Changing a minibinder against an invasion associated locus B family protein

The target was an invasion associated locus B family protein from Thiomicrospira microaerophila.

Target sequence: MQQAWLAPQLKKLAAISVISVFSLSSHATAQQPKIEQTHYQDWLLVCAEQQDSKQCQMMQTLSVEQGEQSQRVLQAIVTRNGEQRLLEISVPLGVDLRPGLLIQIDEGEVGSAPYLTCNANGCAAVIALDNKVWRQLRAGQKAKIGIRGLGQPENTLLQLSLKGFTAASNALIQN

Starting binder sequence: MRYFVFLFEGDYLLRIYNFESSSRDPEAIARRVRELLAGVDPSLKAYVVSEDGSGPEFYVRRGRLYRLRR

A model of the two together, with the target as the first chain:
């Protein structure tokens, strides 16, 4: 009976080396999206992350000061869906929609885009960014935006800065 | 101050909107969001937050404000 004390005890200790295979069921359910904002000079990248999916847009807003009030006059938003890139430019309500929106990158060709839709923030024109226009935006310094007020004889010209466009667009592509 | 509006279809982010307002009243901000989204499917969920985190934070769906609880 003396062998039972020593031998079983030593072998029991060796057998307790249990390989615990456990699955940590980590169901971290985010109740709200994680919001990230990054400034690239004159461009702002805004991202929302939810359930390991991160979606971003890059934007610039132009405002004018009228007395003590600031009034938005233009917003540019660049989005990507796969290899498709869009520039949406929103301008104040009250523009003449029929001529569309004019755009010129630096001293390049003047293009035009029809307005797509209006909401409380203004009327939006959408420009598909093919590779040529995309390279022009990334290499450029400014874009002139032409809008026509209803009943006005001439365009109003606004300037969109391209400072930081390359850096912001690089971050946009990575997401 | 600037408010962001994140419009979702399920878990998919469709669009980010923004607007300026000095108000911190949740109902006033929700009213601005409803105006902004007037042409959008009201069953979609919109998450609203201020740029600096100092304003109210909530969801809007079907025109109703749902505040986040701890």
């Amino acid at each position: 009976m003396q062998q039972a004390w020593l031998a079983p005890q030593l072998k029991k200790l060796a057998a307790i080396s249990v390989i615990s295979v456990f699955s940590l069921s980590s169901h971290a359910t985010a109740q709200q999206p994680k919001i990230e904002q990054t400034h690239y000079q004159d461009w702002l990248l805004v991202c929302a992350e939810q359930q390991d999916s991160k979606q971003c847009q890059m934007m610039q807003t132009l405002s004018v000061e009228q007395g003590e009030q600031s009034q938005r006059v233009l917003q540019a938003i660049v989005t990507r869906n796969g290899e498709q890139r869009l520039l949406e430019i929103s301008v104040p309500l009250g523009v003449d929609l029929r001529p569309g929106l004019l755009i010129q990158i630096d001293e390049g060709e003047v293009g035009s885009a029809p307005y797509l839709t209006c909401n409380a923030n203004g009327c939006a024109a959408v420009i598909a960014l093919d590779n040529k226009v995309w390279r022009q935006l990334r290499a450029g310094q400014k874009a002139k935006i032409g809008i026509r007020g209803l009943g006005q004889p001439e365009n109003t010209l606004l300037q969109l800065s391209l400072k930081g466009f390359t850096a912001a667009s690089n971050a946009l592509i990575q997401n | 101050m600037r408010y962001f509006v994140f419009l979702f279809e399920g878990d998919y982010l469709l669009r980010i909107y923004n607007f300026e307002s000095s108000s911190r009243d949740p109902e006033a901000i929700a009213r601005r969001v409803r105006e902004l989204l007037a042409g959008v499917d009201p069953s979609l969920k919109a998450y609203v937050v201020s740029e600096d985190g100092s304003g109210p934070e909530f969801y809007v769906r079907r025109g109703r404000l749902y505040r986040l609880r701890r």

Every structure described here, and every gain, loss or tie, was computed rather than measured.

The first trial changed binder Arg2 to Lys, Asp11 to Thr and Asn18 to Gln, and ranked far below the starting design, which remained the reference. Asn18, on the second strand, had hydrogen-bonded to target Arg72, Gln75 and Asn121, and the longer glutamine may have fitted poorly there. The variant could not be placed reliably, however, and no single change could be blamed.

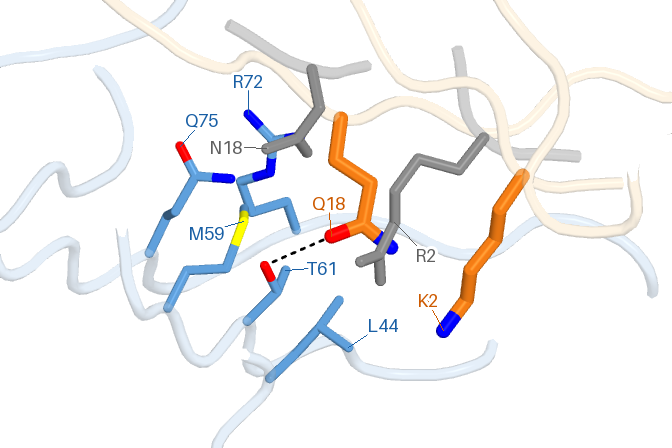
Asn18 to Gln and Arg2 to Lys, with old side chains gray, new ones orange and target residues, including Met59, Arg72 and Gln75, blue. The close-ups each come from a single predicted structure, whose polar contacts are dashed; the discussion ignores those that don't recur across predictions.

Trial 2 combined Tyr12 to Lys, Ser22 to Pro and Tyr59 to Lys, and predicted affinity increased. Lys12 only grazed target Gln55, where tyrosine had packed, Lys59 lost a hydrogen bond to the backbone of target Gln31, and position 22 stayed off the interface. The gain may have been indirect, since binder Phe4 and Phe6 newly reached target Ile35 and Pro33, respectively. This design became the reference.

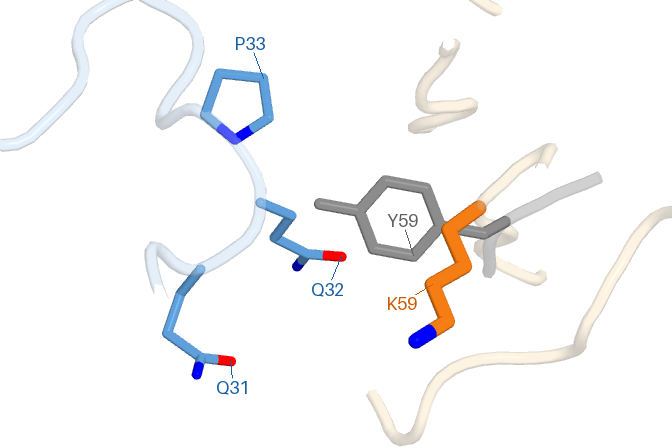
Tyr59 to Lys, with target Gln31, Gln32 and Pro33.

With Leu13 to Val, Glu20 to Leu and Tyr47 to Phe, trial 3 greatly underperformed the reference in silico. No dependable complex emerged. Leucine could not have kept the salt bridge from Glu20 to target Arg72, a plausible cost, though the other changes also altered side chains resting on target Gln55, Gln32 and Pro33.

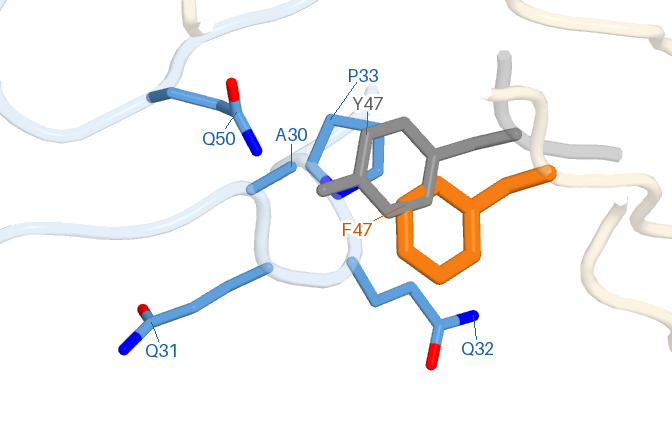
Tyr47 to Phe, with target Gln32, Pro33 and Gln50.

Trial 4 tried Pro22 to Ser, Lys45 to Glu and Leu68 to Phe, and ranked about level with the reference, which was kept. Ser22 made no lasting contact, Glu45 only brushed target Ala30, and Phe68 lay against target Gln32 as leucine had. These peripheral positions seemed tolerant.

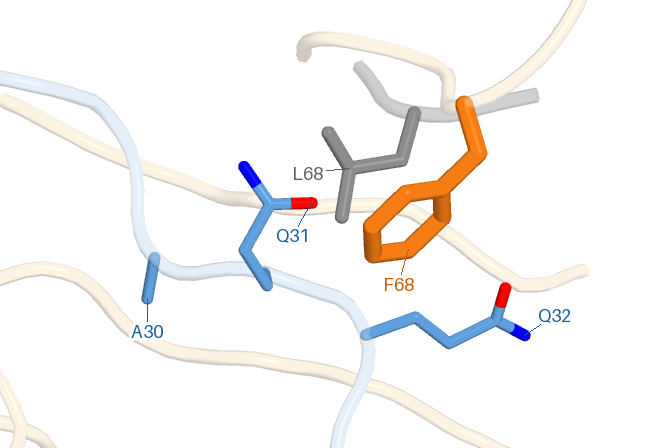
Leu68 to Phe, with target Ala30, Gln31 and Gln32.

In trial 5, Phe4 to Gly, Lys12 to His and Leu13 to Ser made the modelled interaction much weaker. The Phe4 ring, on the first strand, had covered target Ile35, Gln37 and Val46. Glycine offers no such surface and tends to destabilize strands, making it a likely contributor, although the new binding arrangement was uncertain.

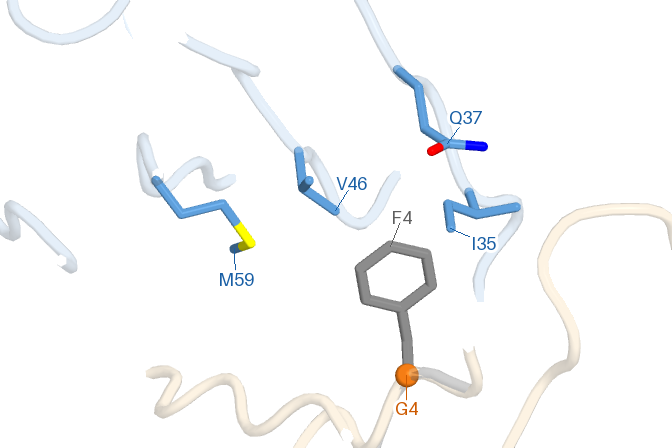
Phe4 to Gly, with the variant overlaid on the earlier pose beside target Ile35, Gln37 and Val46.

Trial 6 changed only Arg15 to Asp, and predicted affinity decreased sharply. Arg15, on the second strand, had formed a salt bridge with target Glu88. Reversing the charge might have replaced attraction with repulsion in this design, but there was no trustworthy structure to confirm that.

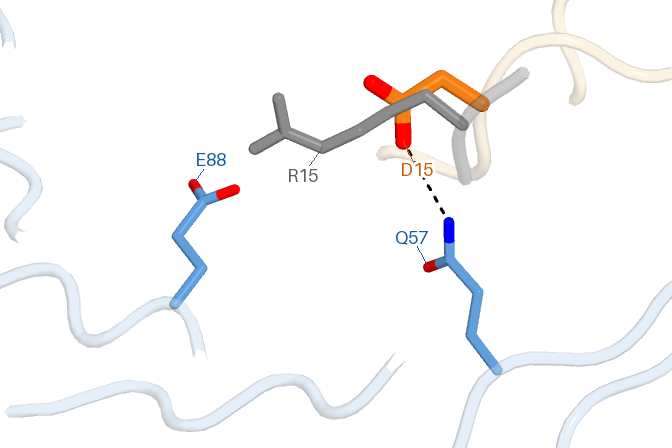
Arg15 to Asp, with target Gln57 and Glu88.

Trial 7 paired Phe6 to Leu with Leu13 to Ala and ranked far higher, becoming the reference. Leu6 still touched target Pro33 and Ala48. Ala13 stayed against target Gln55, but its backbone hydrogen bond moved from that residue to target Ser53, and binder Ile16 gained contact with target Ala48. The smaller side chains may together have let the strands settle better, though neither was tested alone.

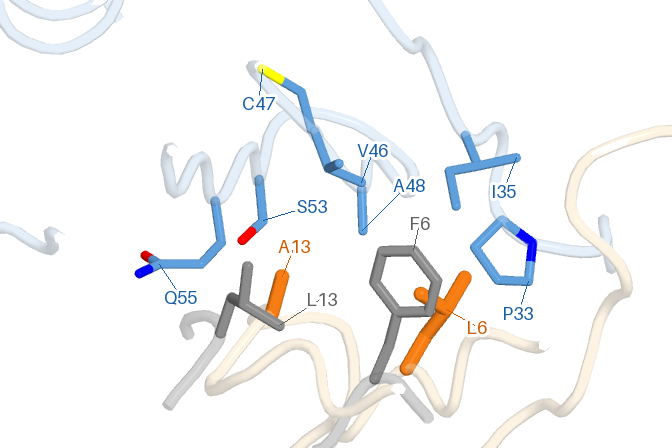
Phe6 to Leu and Leu13 to Ala, with target Pro33, Ala48, Ser53 and Gln55.

After Leu6 to Met and Glu20 to Ala in trial 8, the modelled interaction got weaker. Met6 kept leucine's contacts and added target Ile35, whereas Ala20 gave up the salt bridge to target Arg72 and made no lasting contact. The missing charge pair seemed the likelier cause.

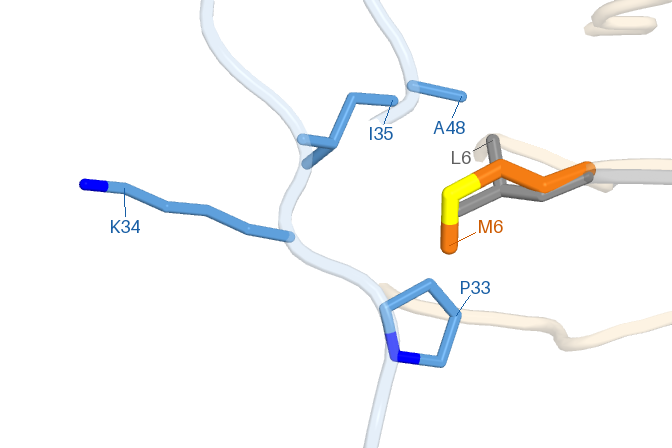
Leu6 to Met, with target Pro33, Ile35 and Ala48.

Trial 9, Asn18 to Tyr alone, underperformed in silico by a wide margin. Tyrosine lay against target Met59, Gln75 and Ile77 and hydrogen-bonded to target Thr61, but asparagine's hydrogen bonds to target Arg72 and Gln75 disappeared. Extra packing apparently could not replace those well-placed polar interactions.

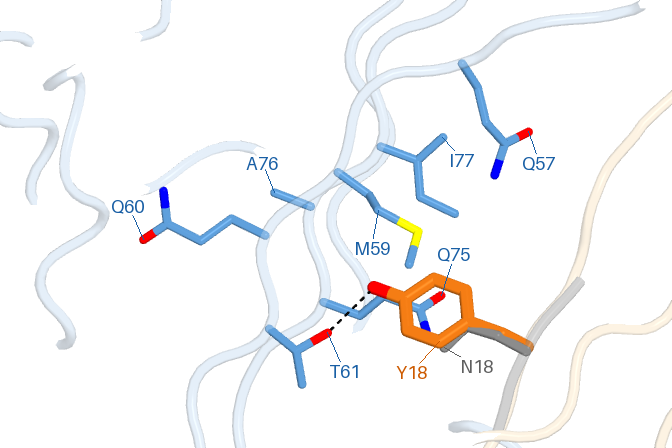
Asn18 to Tyr, with target Met59, Thr61, Gln75 and Ile77.

Phe19 to Tyr and Leu36 to Gln came together in trial 10, which ranked much lower. Phe19 had skimmed target Arg72 and the helix residue Leu36 had leaned on target Asn121, but neither replacement held a contact. The binder shifted and its Asn18 lost the hydrogen bonds to target Arg72 and Gln75, suggesting that the damage spread beyond the changed positions.

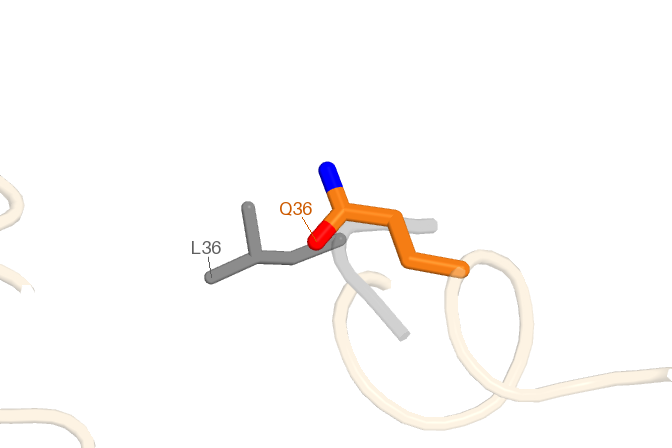
Leu36 to Gln, with the old binder overlaid on the new pose and no target residue near enough to draw.

Trial 11 introduced Phe4 to Ile, Asn18 to Glu and Glu20 to Asp, and predicted affinity fell steeply. The binder's position was unresolved. Possible causes included losing the ring over target Ile35 and Val46, lengthening and charging the partner of target Gln75, and shortening the acid that had reached target Arg72.

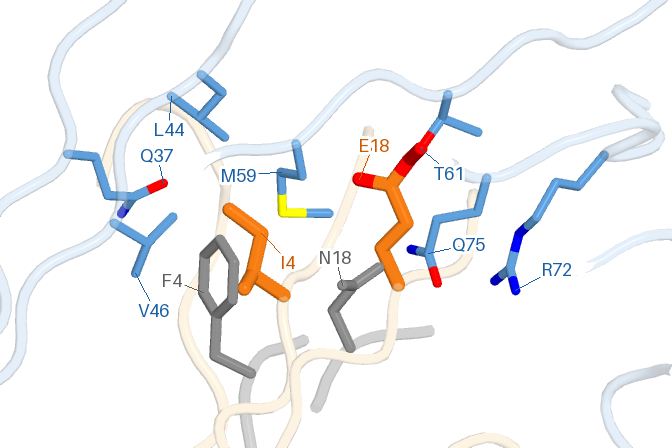
Asn18 to Glu and Phe4 to Ile, with target Val46, Met59, Arg72 and Gln75.

Trial 12, with Phe4 to Leu and Ala13 to Gln, ranked lower than the reference. In a shifted pose, Leu4 kept target Gln37 and Val46 but traded Ile35 for Met59, while Gln13 lost the backbone hydrogen bond to target Ser53. Either loss could have mattered.

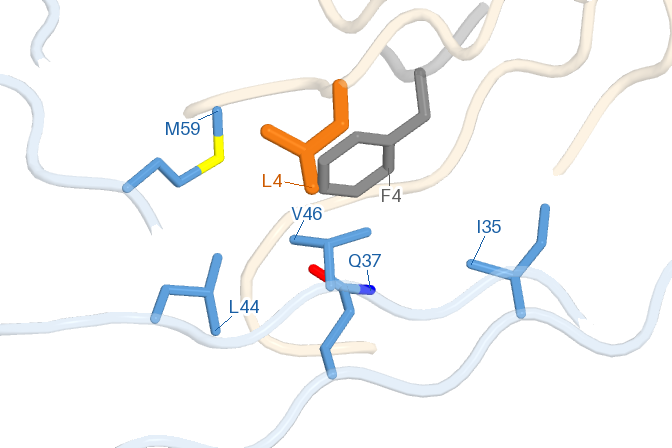
Phe4 to Leu, with target Ile35, Gln37, Val46 and Met59.

Gly53 to Ala, in trial 13, left predicted affinity essentially unchanged and was not carried forward. Neither residue at this loop position engaged the target steadily, which probably explained why an added methyl group mattered so little.

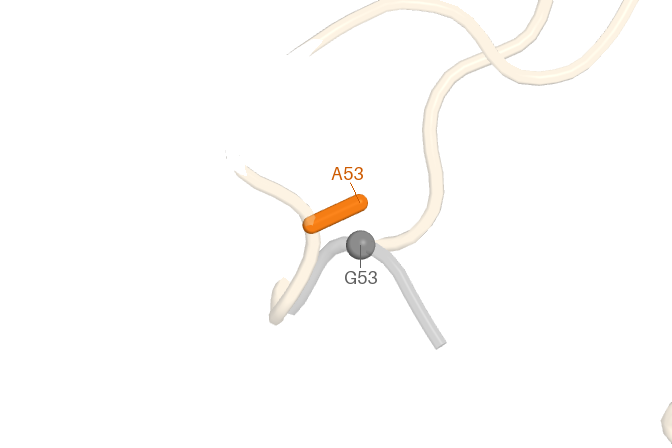
Gly53 to Ala, with no target residue near enough to draw.

Trial 14 changed Gly10 to Gln and Asn18 to Phe, and the modelled interaction became far weaker. Position 10 lost only a glancing contact with target Gln50. Phe18 spread over target Met59, Thr61, Gln75 and Ile77, but its ring could not supply asparagine's hydrogen bonds. The resemblance to the tyrosine result pointed to position 18.

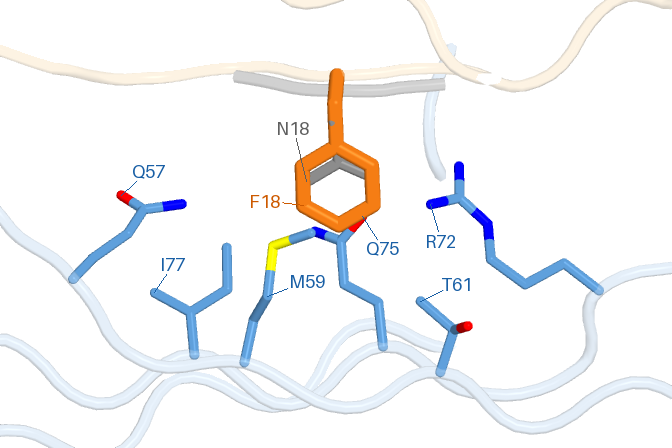
Asn18 to Phe, with target Met59, Arg72, Gln75 and Ile77.

With Phe19 to Met and Glu51 to Asp, trial 15 heavily underperformed in silico. Asp51 preserved the backbone hydrogen bond to target Gln37, while Met19 lost a faint contact with target Arg72. Binder Asn18 also lost its hydrogen bond to target Gln75, which may have contributed, though the contacts only partly explained so large a drop.

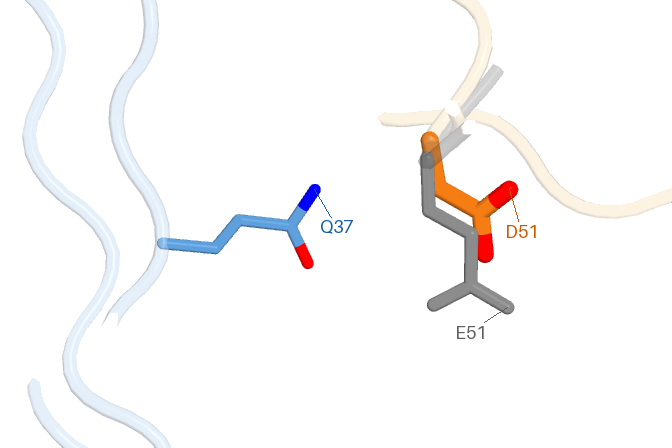
Glu51 to Asp, with target Gln37.

Trial 16 again changed Arg15 to Asp, and the variant outperformed the reference in silico and replaced it. The salt bridge to target Glu88 vanished and Asp15 only brushed target Gln55 and Gln57, while binder Ala13 gained packing against target Ser53. These contacts did not clearly explain the gain. The same change had ranked far lower in trial 6, before Leu6 and Ala13 were present, so its effect depended on the surrounding sequence.

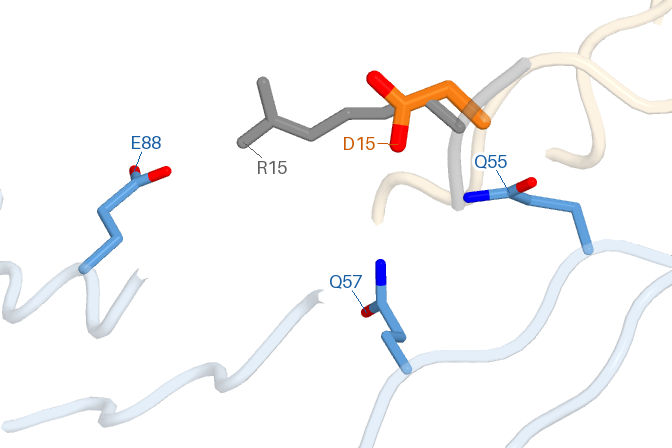
Arg15 to Asp, with target Gln55, Gln57 and Glu88.

In trial 17, Glu51 to Tyr greatly decreased predicted affinity. Glu51 had hydrogen-bonded to target Gln37 through its backbone, which tyrosine could in principle also do. The bulky ring may have disturbed the loop, but without a reliable model of the complex the cause remained open.

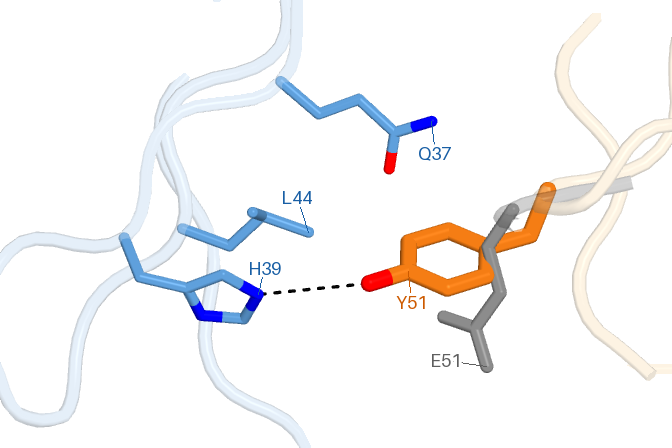
Glu51 to Tyr, with target Gln37, His39 and Leu44.

The best design overall came from trial 16 and ranked far above the start. It carried Phe6 to Leu, Tyr12 to Lys, Leu13 to Ala, Arg15 to Asp, Ser22 to Pro and Tyr59 to Lys.

Final binder sequence: MRYFVLLFEGDKALDIYNFESPSRDPEAIARRVRELLAGVDPSLKAYVVSEDGSGPEFKVRRGRLYRLRR

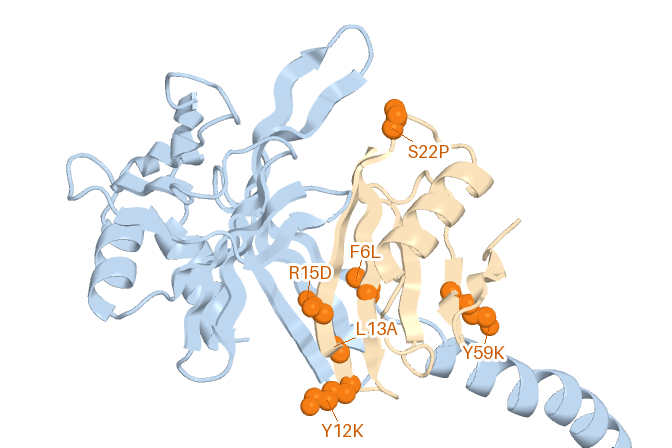
The final complex, with the target pale blue, the binder pale orange and side chains that differ from the start as orange spheres.

Against this target, the predictions favored a hydrophobic face on the binder's first two strands: an aromatic Phe4 over target Ile35, Val46 and Met59, Leu6 against target Ile35 and Ala48, and Ile16 against target Val46 and Ala48. Together with Leu6, they favored a small Ala13 whose backbone bonded to target Ser53, and Asp15 helped only once that pair was present. They also favored a short, neutral amide at position 18, hydrogen-bonding to target Arg72 and Gln75, and an acidic Glu20 paired with target Arg72.

The predictions argued against larger residues at position 18, even when these added packing, and against tyrosine in place of the loop residue Glu51. Every design that replaced binder Phe4, Phe19 or Glu20 also ranked lower, although those changes always came with others.